Fitting a minibinder to the helices of BLOC-1 subunit 7

A lone cysteine sits among leucines and lysines on the helical surface of our target, biogenesis of lysosome-related organelles complex 1 (BLOC-1) subunit 7 from Rhizopus. Elsewhere in the same site, glutamates and an aspartate run alongside more leucines, a methionine and a phenylalanine. Facing them is an 89-residue helical minibinder. Every structure and outcome described here is a computed prediction, and none has been measured.

The target sequence: MAESLPQSIQSLFGSVVLEIDQAITSVQVSQKELSQEMDKLTSDLEQFSDIAEPPKLQSCLDKLMESKKRLNSSNALMQQITERVERIQSELLKKYP

The starting binder: MSEEEKEEKKEIKKEAFKLIEELADYIEEGGPSKEEIKLAIEALRLLRAVVQGEENPKEKLKEAAEILEELIEMREKKEKALKALSKIG

Predicted starting complex, target first:
Amino acid sequence: MAESLPQSIQSLFGSVVLEIDQAITSVQVSQKELSQEMDKLTSDLEQFSDIAEPPKLQSCLDKLMESKKRLNSSNALMQQITERVERIQSELLKKYP
Amino acid sequence: MSEEEKEEKKEIKKEAFKLIEELADYIEEGGPSKEEIKLAIEALRLLRAVVQGEENPKEKLKEAAEILEELIEMREKKEKALKALSKIG
């Protein structure tokens, strides 16, 4: 039977993965809150558009949409990183039970 | 409503649009930290209050502008620190 990693080292790898997952999740939650607040502002501005100058309002709406698109891309990248880290841990546990 | 009050409301709307665009640009330029995100949300809430016509719009605009300035300073300090760390190794 092949020797496995010492239990203290295996526990350390698990602890590091947990810390990374927790940090990424915390940022993702914050990013979602920001996106929701941006959505609310967009909705407020759309209601306001009936009484405001259209070109300036449209510029604000376009910038908010582009910023939200970048925020969503960042969130998706963080999710991919989380999945990759968890896959690496799973492969290590298979190899060193 | 007086002509003076109408002109003041127009100036408030113009300043609110300016701050919204600057904050959107800030968010677009990078992934802010959790602390920076909380400040951005506070600034957004102030700007929403102004757009909704809540009381004290000039004070809310001033506070939102101060938050945005703080966010820009935090980003600049973070970028300088990261650059310094990359030189050390």

In the starting model, the binder's first helix lays Phe17, Ile20, Ala24 and Ile27 along a largely hydrophobic strip that includes target Leu34, Met38, Leu41, Leu45, Cys60 and Leu64. Its second helix presents Ile41, Arg45, Arg48, Val51 and Gln52 to the side bearing target Glu33, Glu37 and Asp44. Each trial makes one mutation in the binder and is compared with the parent sequence, meaning the best design so far.

Trial 1 makes Ile27→Trp in the first helix. How does the larger side chain fare?

Result: a large predicted loss. Ile27 nestles against target Leu34, Met38 and Ser67, whereas the tryptophan variant cannot be placed on the target with confidence. The bulky indole probably does not fit the space that isoleucine fills.

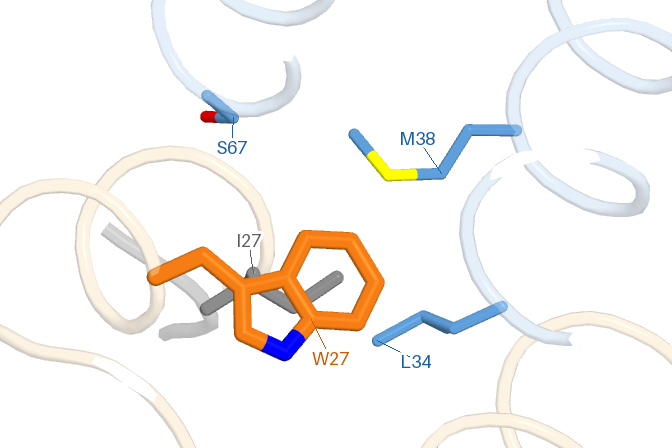
Ile27→Trp, with the old side chain in gray, the new one in orange, and target Leu34, Met38 and Ser67 in blue. The close-ups each come from a single predicted structure, whose polar contacts are dashed; only those that persist from model to model count as bonds in the text.

What does Ile20→Glu, also in the first helix, do in trial 2?

Result: it is predicted to be severely damaging. Ile20 is surrounded by target Leu41, Leu45, Cys60 and Leu64, and with glutamate there no reliable complex emerges. A likely reason is the cost of stripping water from a carboxylate and burying it among nonpolar groups.

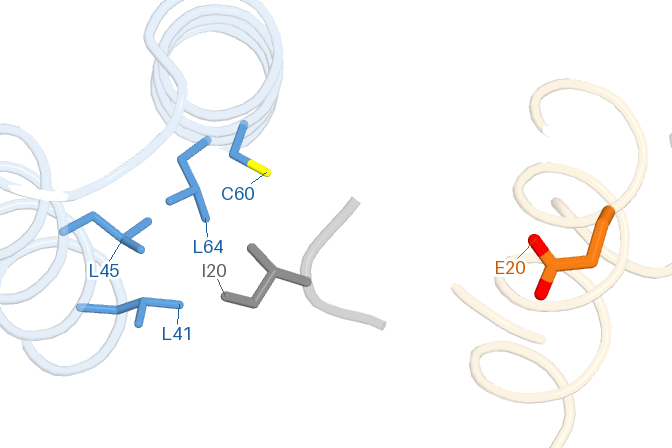
Ile20→Glu, with the variant laid onto the earlier design's pose, beside target Leu41, Leu45, Cys60 and Leu64.

Trial 3 makes Gln52→Lys in the second helix. What comes of adding a positive charge?

Result: the design ranks better. Gln52 touches target Asp44 and hydrogen bonds to it. Lysine gives up that bond, stays against Asp44 and also reaches target Phe48. The extra packing and a positive charge near an acidic surface may both help, although no salt bridge is modelled. Lys52 joins the parent sequence.

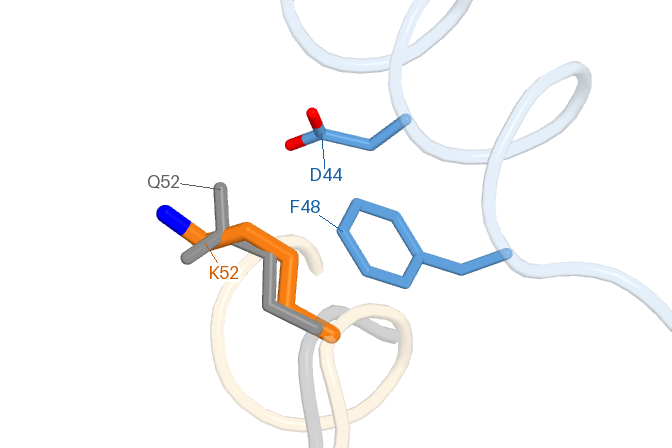
Gln52→Lys beside target Asp44 and Phe48.

How does a charge reversal in the second helix, Arg48→Glu, play out in trial 4?

Result: it ranks far worse. Arg48 forms salt bridges to target Glu37 and Asp44 and lies against target Lys40 and Leu41. The variant has no trustworthy docked arrangement, plausibly because an acid between two acids turns attraction into repulsion.

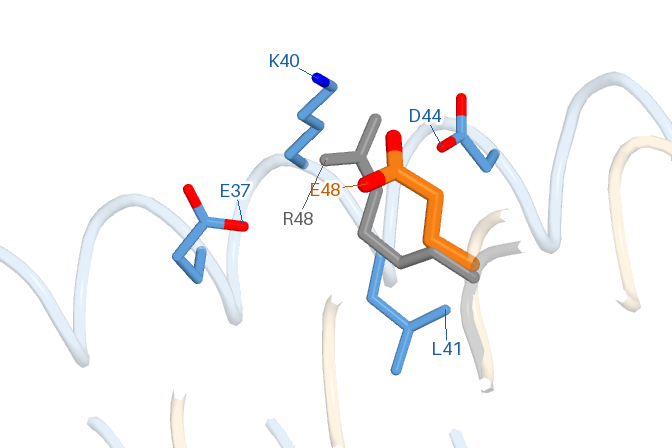
Arg48→Glu with target Glu37, Lys40, Leu41 and Asp44.

Trial 5 reverses a charge in the first helix with Glu21→Lys. What follows?

Result: the mutation is predicted to be harmful. Glu21 hydrogen bonds to target Ser59 and rests against target Cys60 and Lys63. Lysine keeps the Ser59 and Cys60 contacts but leaves Lys63, which now pairs with binder Glu28, while binder Ala24 loses touch with target Leu64. A positive side chain may be poorly suited to a spot flanked by target Lys56 and Lys63.

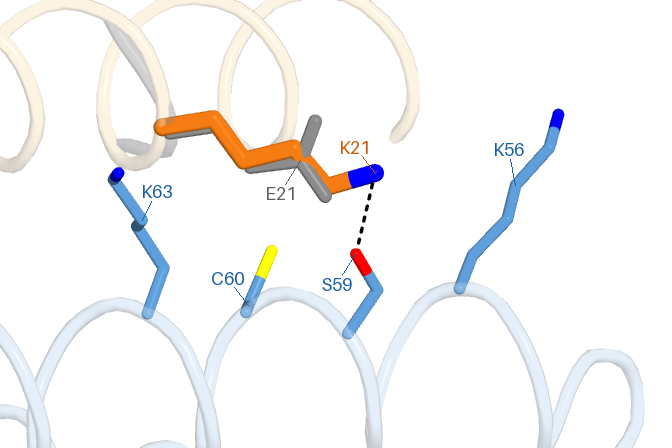
Glu21→Lys among target Lys56, Ser59, Cys60 and Lys63.

What happens in trial 6, when Glu28→Tyr puts a ring late in the first helix?

Result: a predicted gain. Glu28 touches target Ser67 but sits close to the like charge of target Glu66. Tyrosine removes that pairing, keeps the Ser67 contact and a backbone hydrogen bond to target Arg70, and also leans against Arg70. Relief of repulsion, added packing or both could be responsible. The parent sequence now carries Tyr28 and Lys52.

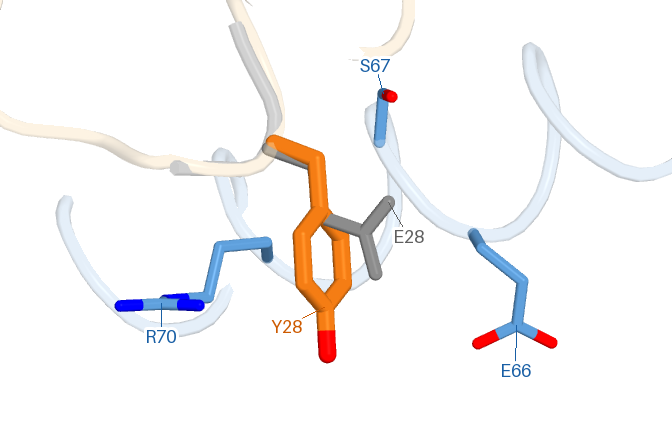
Glu28→Tyr near target Glu66, Ser67 and Arg70.

Trial 7 puts a ring into the second helix with Ile41→Trp. How does it compare?

Result: it is predicted to be strongly deleterious. Both side chains contact target Glu33, Leu34 and Glu37. However, binder Arg45 loses its salt bridge to Glu37, and binder Glu21 parts from target Lys63. New contacts made by binder Phe17 and Tyr28 apparently do not compensate. The ring may be unsettling its neighbours, though the contacts only partly explain so large a drop.

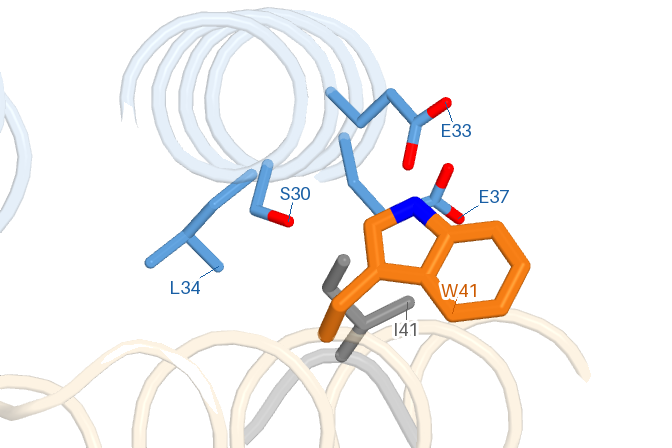
Ile41→Trp with target Ser30, Glu33, Leu34 and Glu37.

What is the effect of removing a hydroxyl from the first helix, through Tyr26→Phe, in trial 8?

Result: the change is predicted to be neutral. Neither ring makes lasting contact with the target, so the hydroxyl seems to have no job at the interface. The parent sequence keeps Tyr26, since a tie does not replace it.

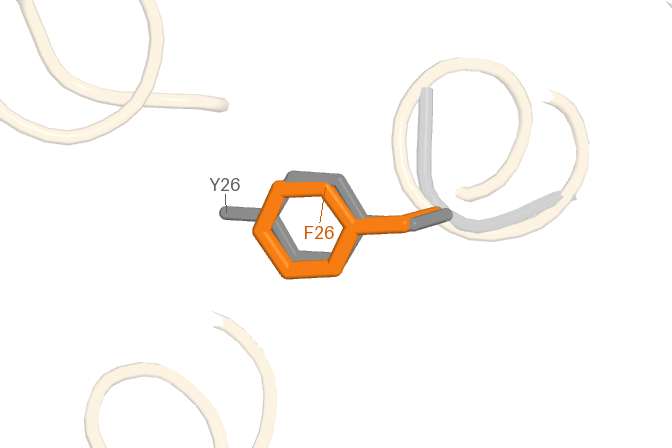
Tyr26→Phe, with no target residue close enough to be drawn.

Trial 9 adds one carbon to a second-helix side chain with Val51→Ile. Does the ranking move?

Result: it stays about the same. The binder's isoleucine meets target Asp44 and Leu45 just as valine does. There appears to be room for the extra carbon, but it finds no new partner, and Val51 stays.

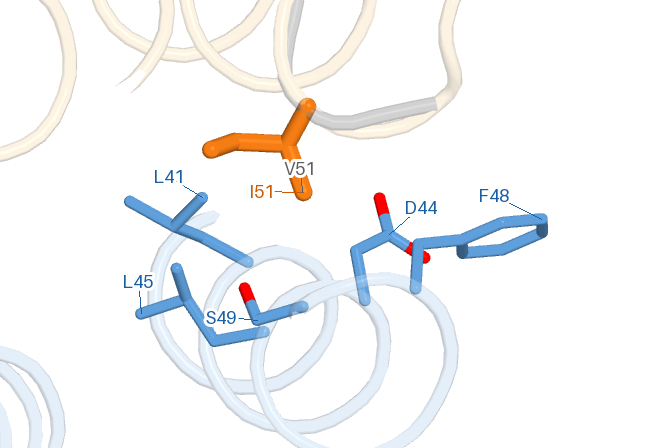
Val51→Ile beside target Leu41, Asp44, Leu45, Phe48 and Ser49.

What does Lys83→Glu, a charge reversal in the third helix, do in trial 10?

Result: it is predicted to be harmless, with no gain to carry forward. Neither residue engages the target consistently, which is presumably why the sign of this charge matters so little.

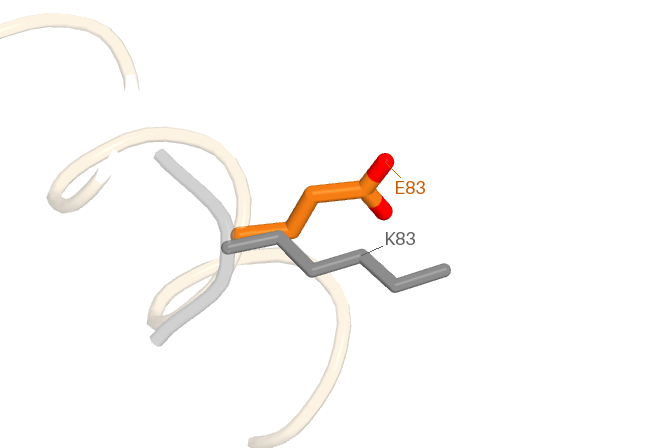
Lys83→Glu, with no target residue near enough to appear.

Trial 11 makes Ala24→Phe in the first helix. How is the added bulk received?

Result: the variant ranks far worse. Ala24 tucks against target Lys63 and Leu64 and makes a backbone hydrogen bond to target Ser67. With phenylalanine, the prediction no longer settles on a credible complex. The helices probably approach too closely here to admit a ring.

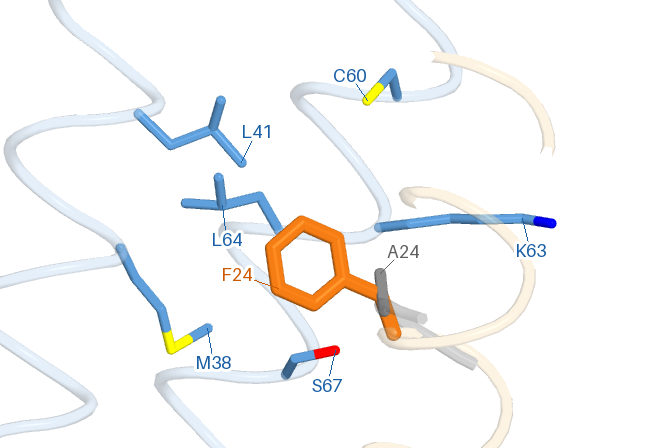
Ala24→Phe among target Met38, Leu41, Cys60, Lys63, Leu64 and Ser67.

How does Lys10→Leu, early in the first helix, fare in trial 12?

Result: it is predicted to be tolerated, without advantage. Lys10 only grazes target Glu53, and leucine finds no regular partner, so little seems to be at stake at this edge of the site. Lys10 remains.

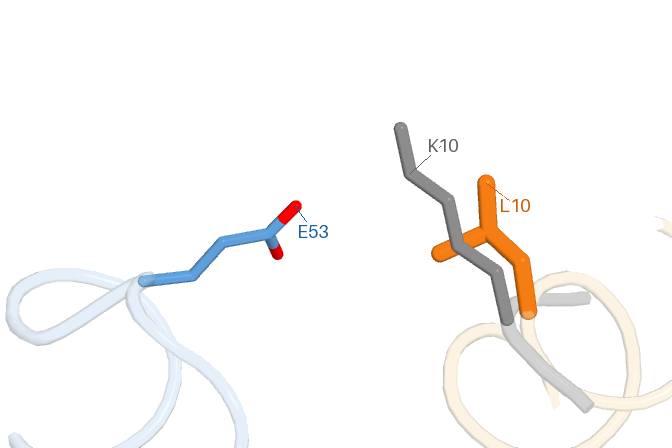
Lys10→Leu near target Glu53.

Trial 13 shortens a second-helix side chain with Val51→Ala. What is the outcome?

Result: a predicted loss. Valine's contacts with target Asp44 and Leu45 disappear, and alanine touches target Phe48 instead. Binder Phe17 picks up target Leu57 and binder Arg45 gains a salt bridge to target Glu33, but the design still falls behind. Since valine and isoleucine perform alike, the position probably needs enough bulk to cover Leu45.

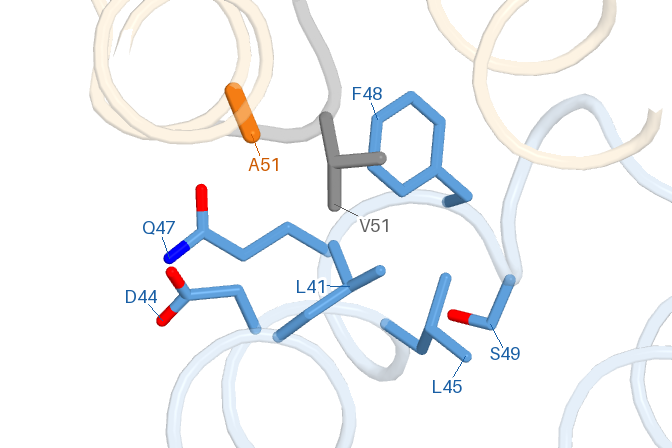
Val51→Ala with target Leu41, Asp44, Leu45, Gln47, Phe48 and Ser49.

In trial 14, what does Arg48→Glu do to a parent sequence that now includes Tyr28?

Result: it is again predicted to be highly damaging. This time there is a modelled complex to inspect. Arginine's salt bridges to target Glu37 and Asp44 are gone, along with its packing against target Lys40 and Leu41. Glutamate touches Asp44 and lies close to both acids, which supports repulsion as an explanation.

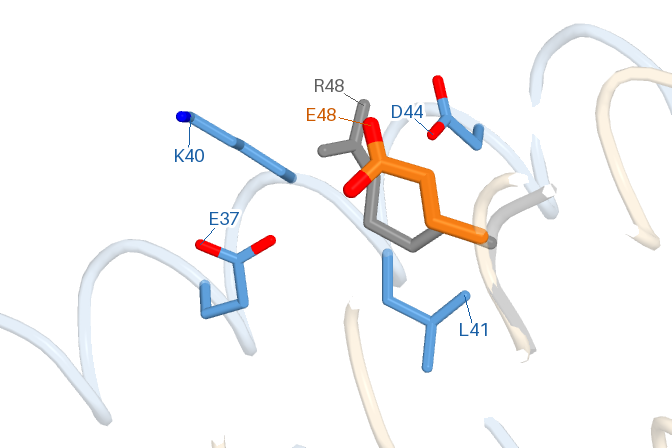
Arg48→Glu beside target Glu37, Lys40, Leu41 and Asp44.

Trial 15 adds a hydroxyl in the first helix with Phe17→Tyr. How does it rank?

Result: about level with the parent sequence, which keeps Phe17. Tyrosine preserves the ring's contacts with target Leu45, Lys56 and Cys60 and adds a hydrogen bond to target Ser49. That bond may merely repay the ones these groups would otherwise make with water.

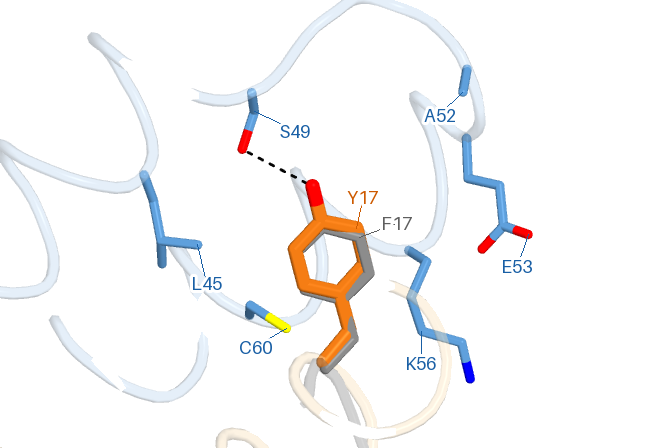
Phe17→Tyr among target Leu45, Ser49, Ala52, Glu53, Lys56 and Cys60.

What comes of Lys14→Tyr, one turn earlier in the same helix, in trial 16?

Result: no clear predicted change. Lys14 has no persistent partner on the target, while tyrosine reaches Glu53 in a target loop. A peripheral contact like this is probably worth little, and the mutation is not kept.

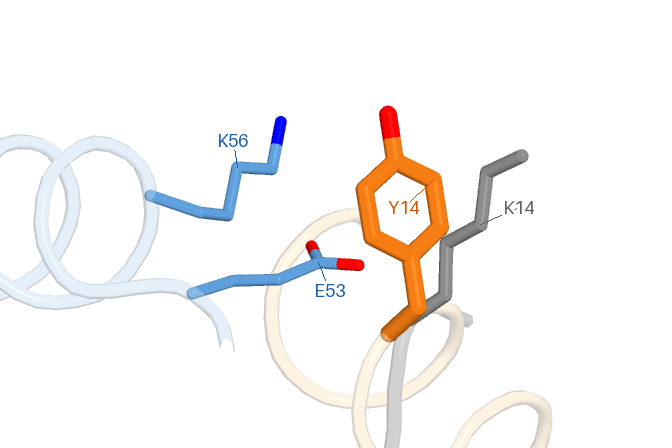
Lys14→Tyr near target Glu53 and Lys56.

Trial 17 makes Glu21→Asp in the first helix. How does the same charge fare on a shorter side chain?

Result: it is predicted to be neutral, and Glu21 stays. Aspartate trades the hydrogen bond to target Ser59 and the packing against target Cys60 and Lys63 for a salt bridge to Lys63. Nearby, binder Phe17 shifts from target Leu45 to target Ile51 and Leu57, and binder Ile20 loses target Cys60 and Leu64. Gains and losses may cancel. Taken with the lysine variant, this suggests that charge matters more than length here.

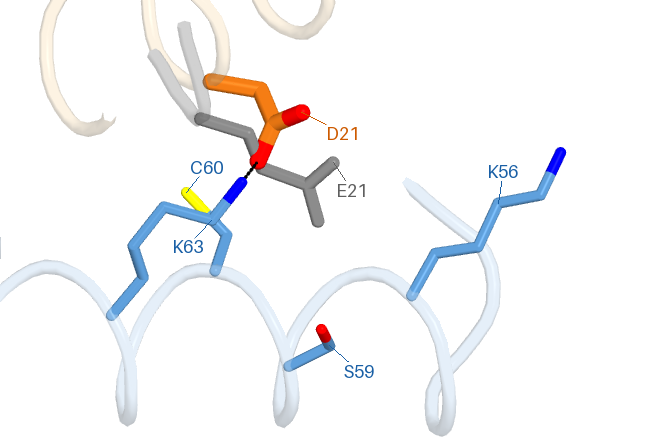
Glu21→Asp with target Lys56, Ser59, Cys60 and Lys63.

What happens in trial 18, when Arg48→Lys exchanges one basic residue for another in the second helix?

Result: a large predicted loss. Lysine keeps the salt bridge to target Asp44, but not the one to target Glu37 or the packing against target Lys40 and Leu41. Binder Ile41 and Leu44 also come away from Glu37, and binder Ile20 from target Cys60. Positive charge alone appears insufficient. Arginine's longer reach and broad guanidinium group probably let it span both acids.

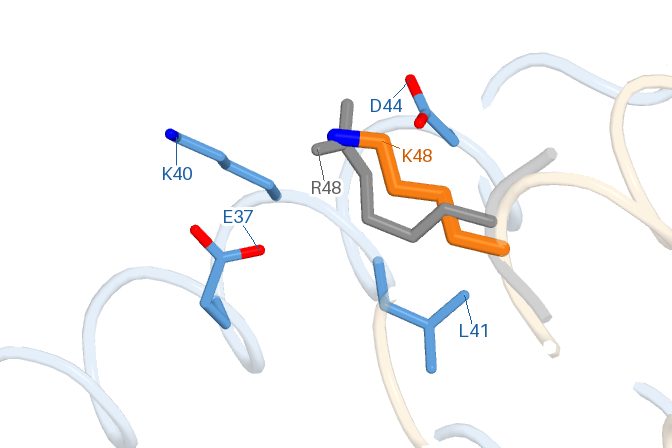
Arg48→Lys with target Glu37, Lys40, Leu41 and Asp44.

Trial 19 makes Arg45→Ile in the second helix. What does a hydrophobic side chain do here?

Result: it is predicted to be deleterious. Isoleucine still lies against target Glu37, as arginine does, but cannot form the salt bridge. Losing that charge pair is the simplest explanation.

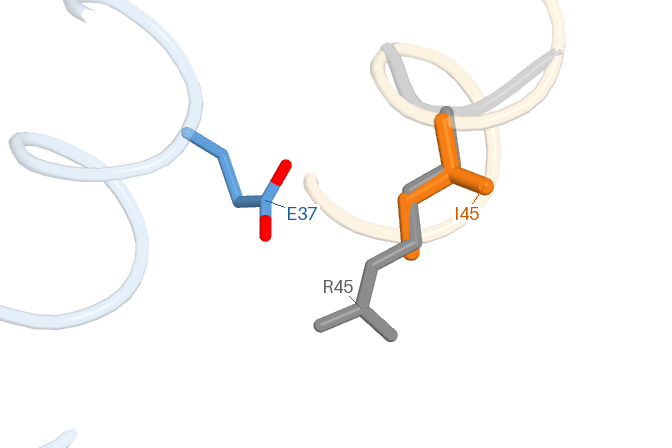
Arg45→Ile beside target Glu37.

The best design overall carries Glu28→Tyr + Gln52→Lys. It ranks far better than the starting binder, and its interface is predicted with confidence.

The final sequence: MSEEEKEEKKEIKKEAFKLIEELADYIYEGGPSKEEIKLAIEALRLLRAVVKGEENPKEKLKEAAEILEELIEMREKKEKALKALSKIG

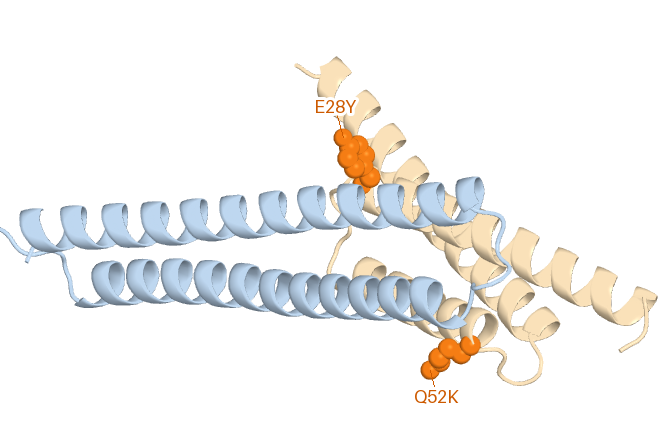
The whole final complex, with the target in pale blue, the binder in pale orange and the side chains that differ from the start as orange spheres.

Along the binder's first helix, the predictions favor nonpolar side chains sized to the target's hydrophobic strip. That means phenylalanine or tyrosine at 17, isoleucine at 20 against target Cys60 and the surrounding leucines, a small alanine at 24 and isoleucine at 27. Beside the strip, they favor an acid of either length over lysine at 21, near target Lys63, and tyrosine over glutamate at 28, near target Glu66 and Arg70.

Along the second helix, they favor positive charge facing the target's acids. Position 48 calls for arginine, spanning target Glu37 and Asp44, with support from arginine at 45 and lysine at 52. Medium-sized branched residues suit the positions alongside: isoleucine at 41, and valine or isoleucine at 51. The substitutions tried at binder positions 10, 14, 26 and 83 make little predicted difference.

The changes to avoid, by these predictions, are large rings at binder positions 24, 27 and 41, a buried acid at 20, and replacement of Arg48, even by lysine. Lysine at 21, isoleucine at 45 and alanine at 51 carry smaller but still clear predicted costs.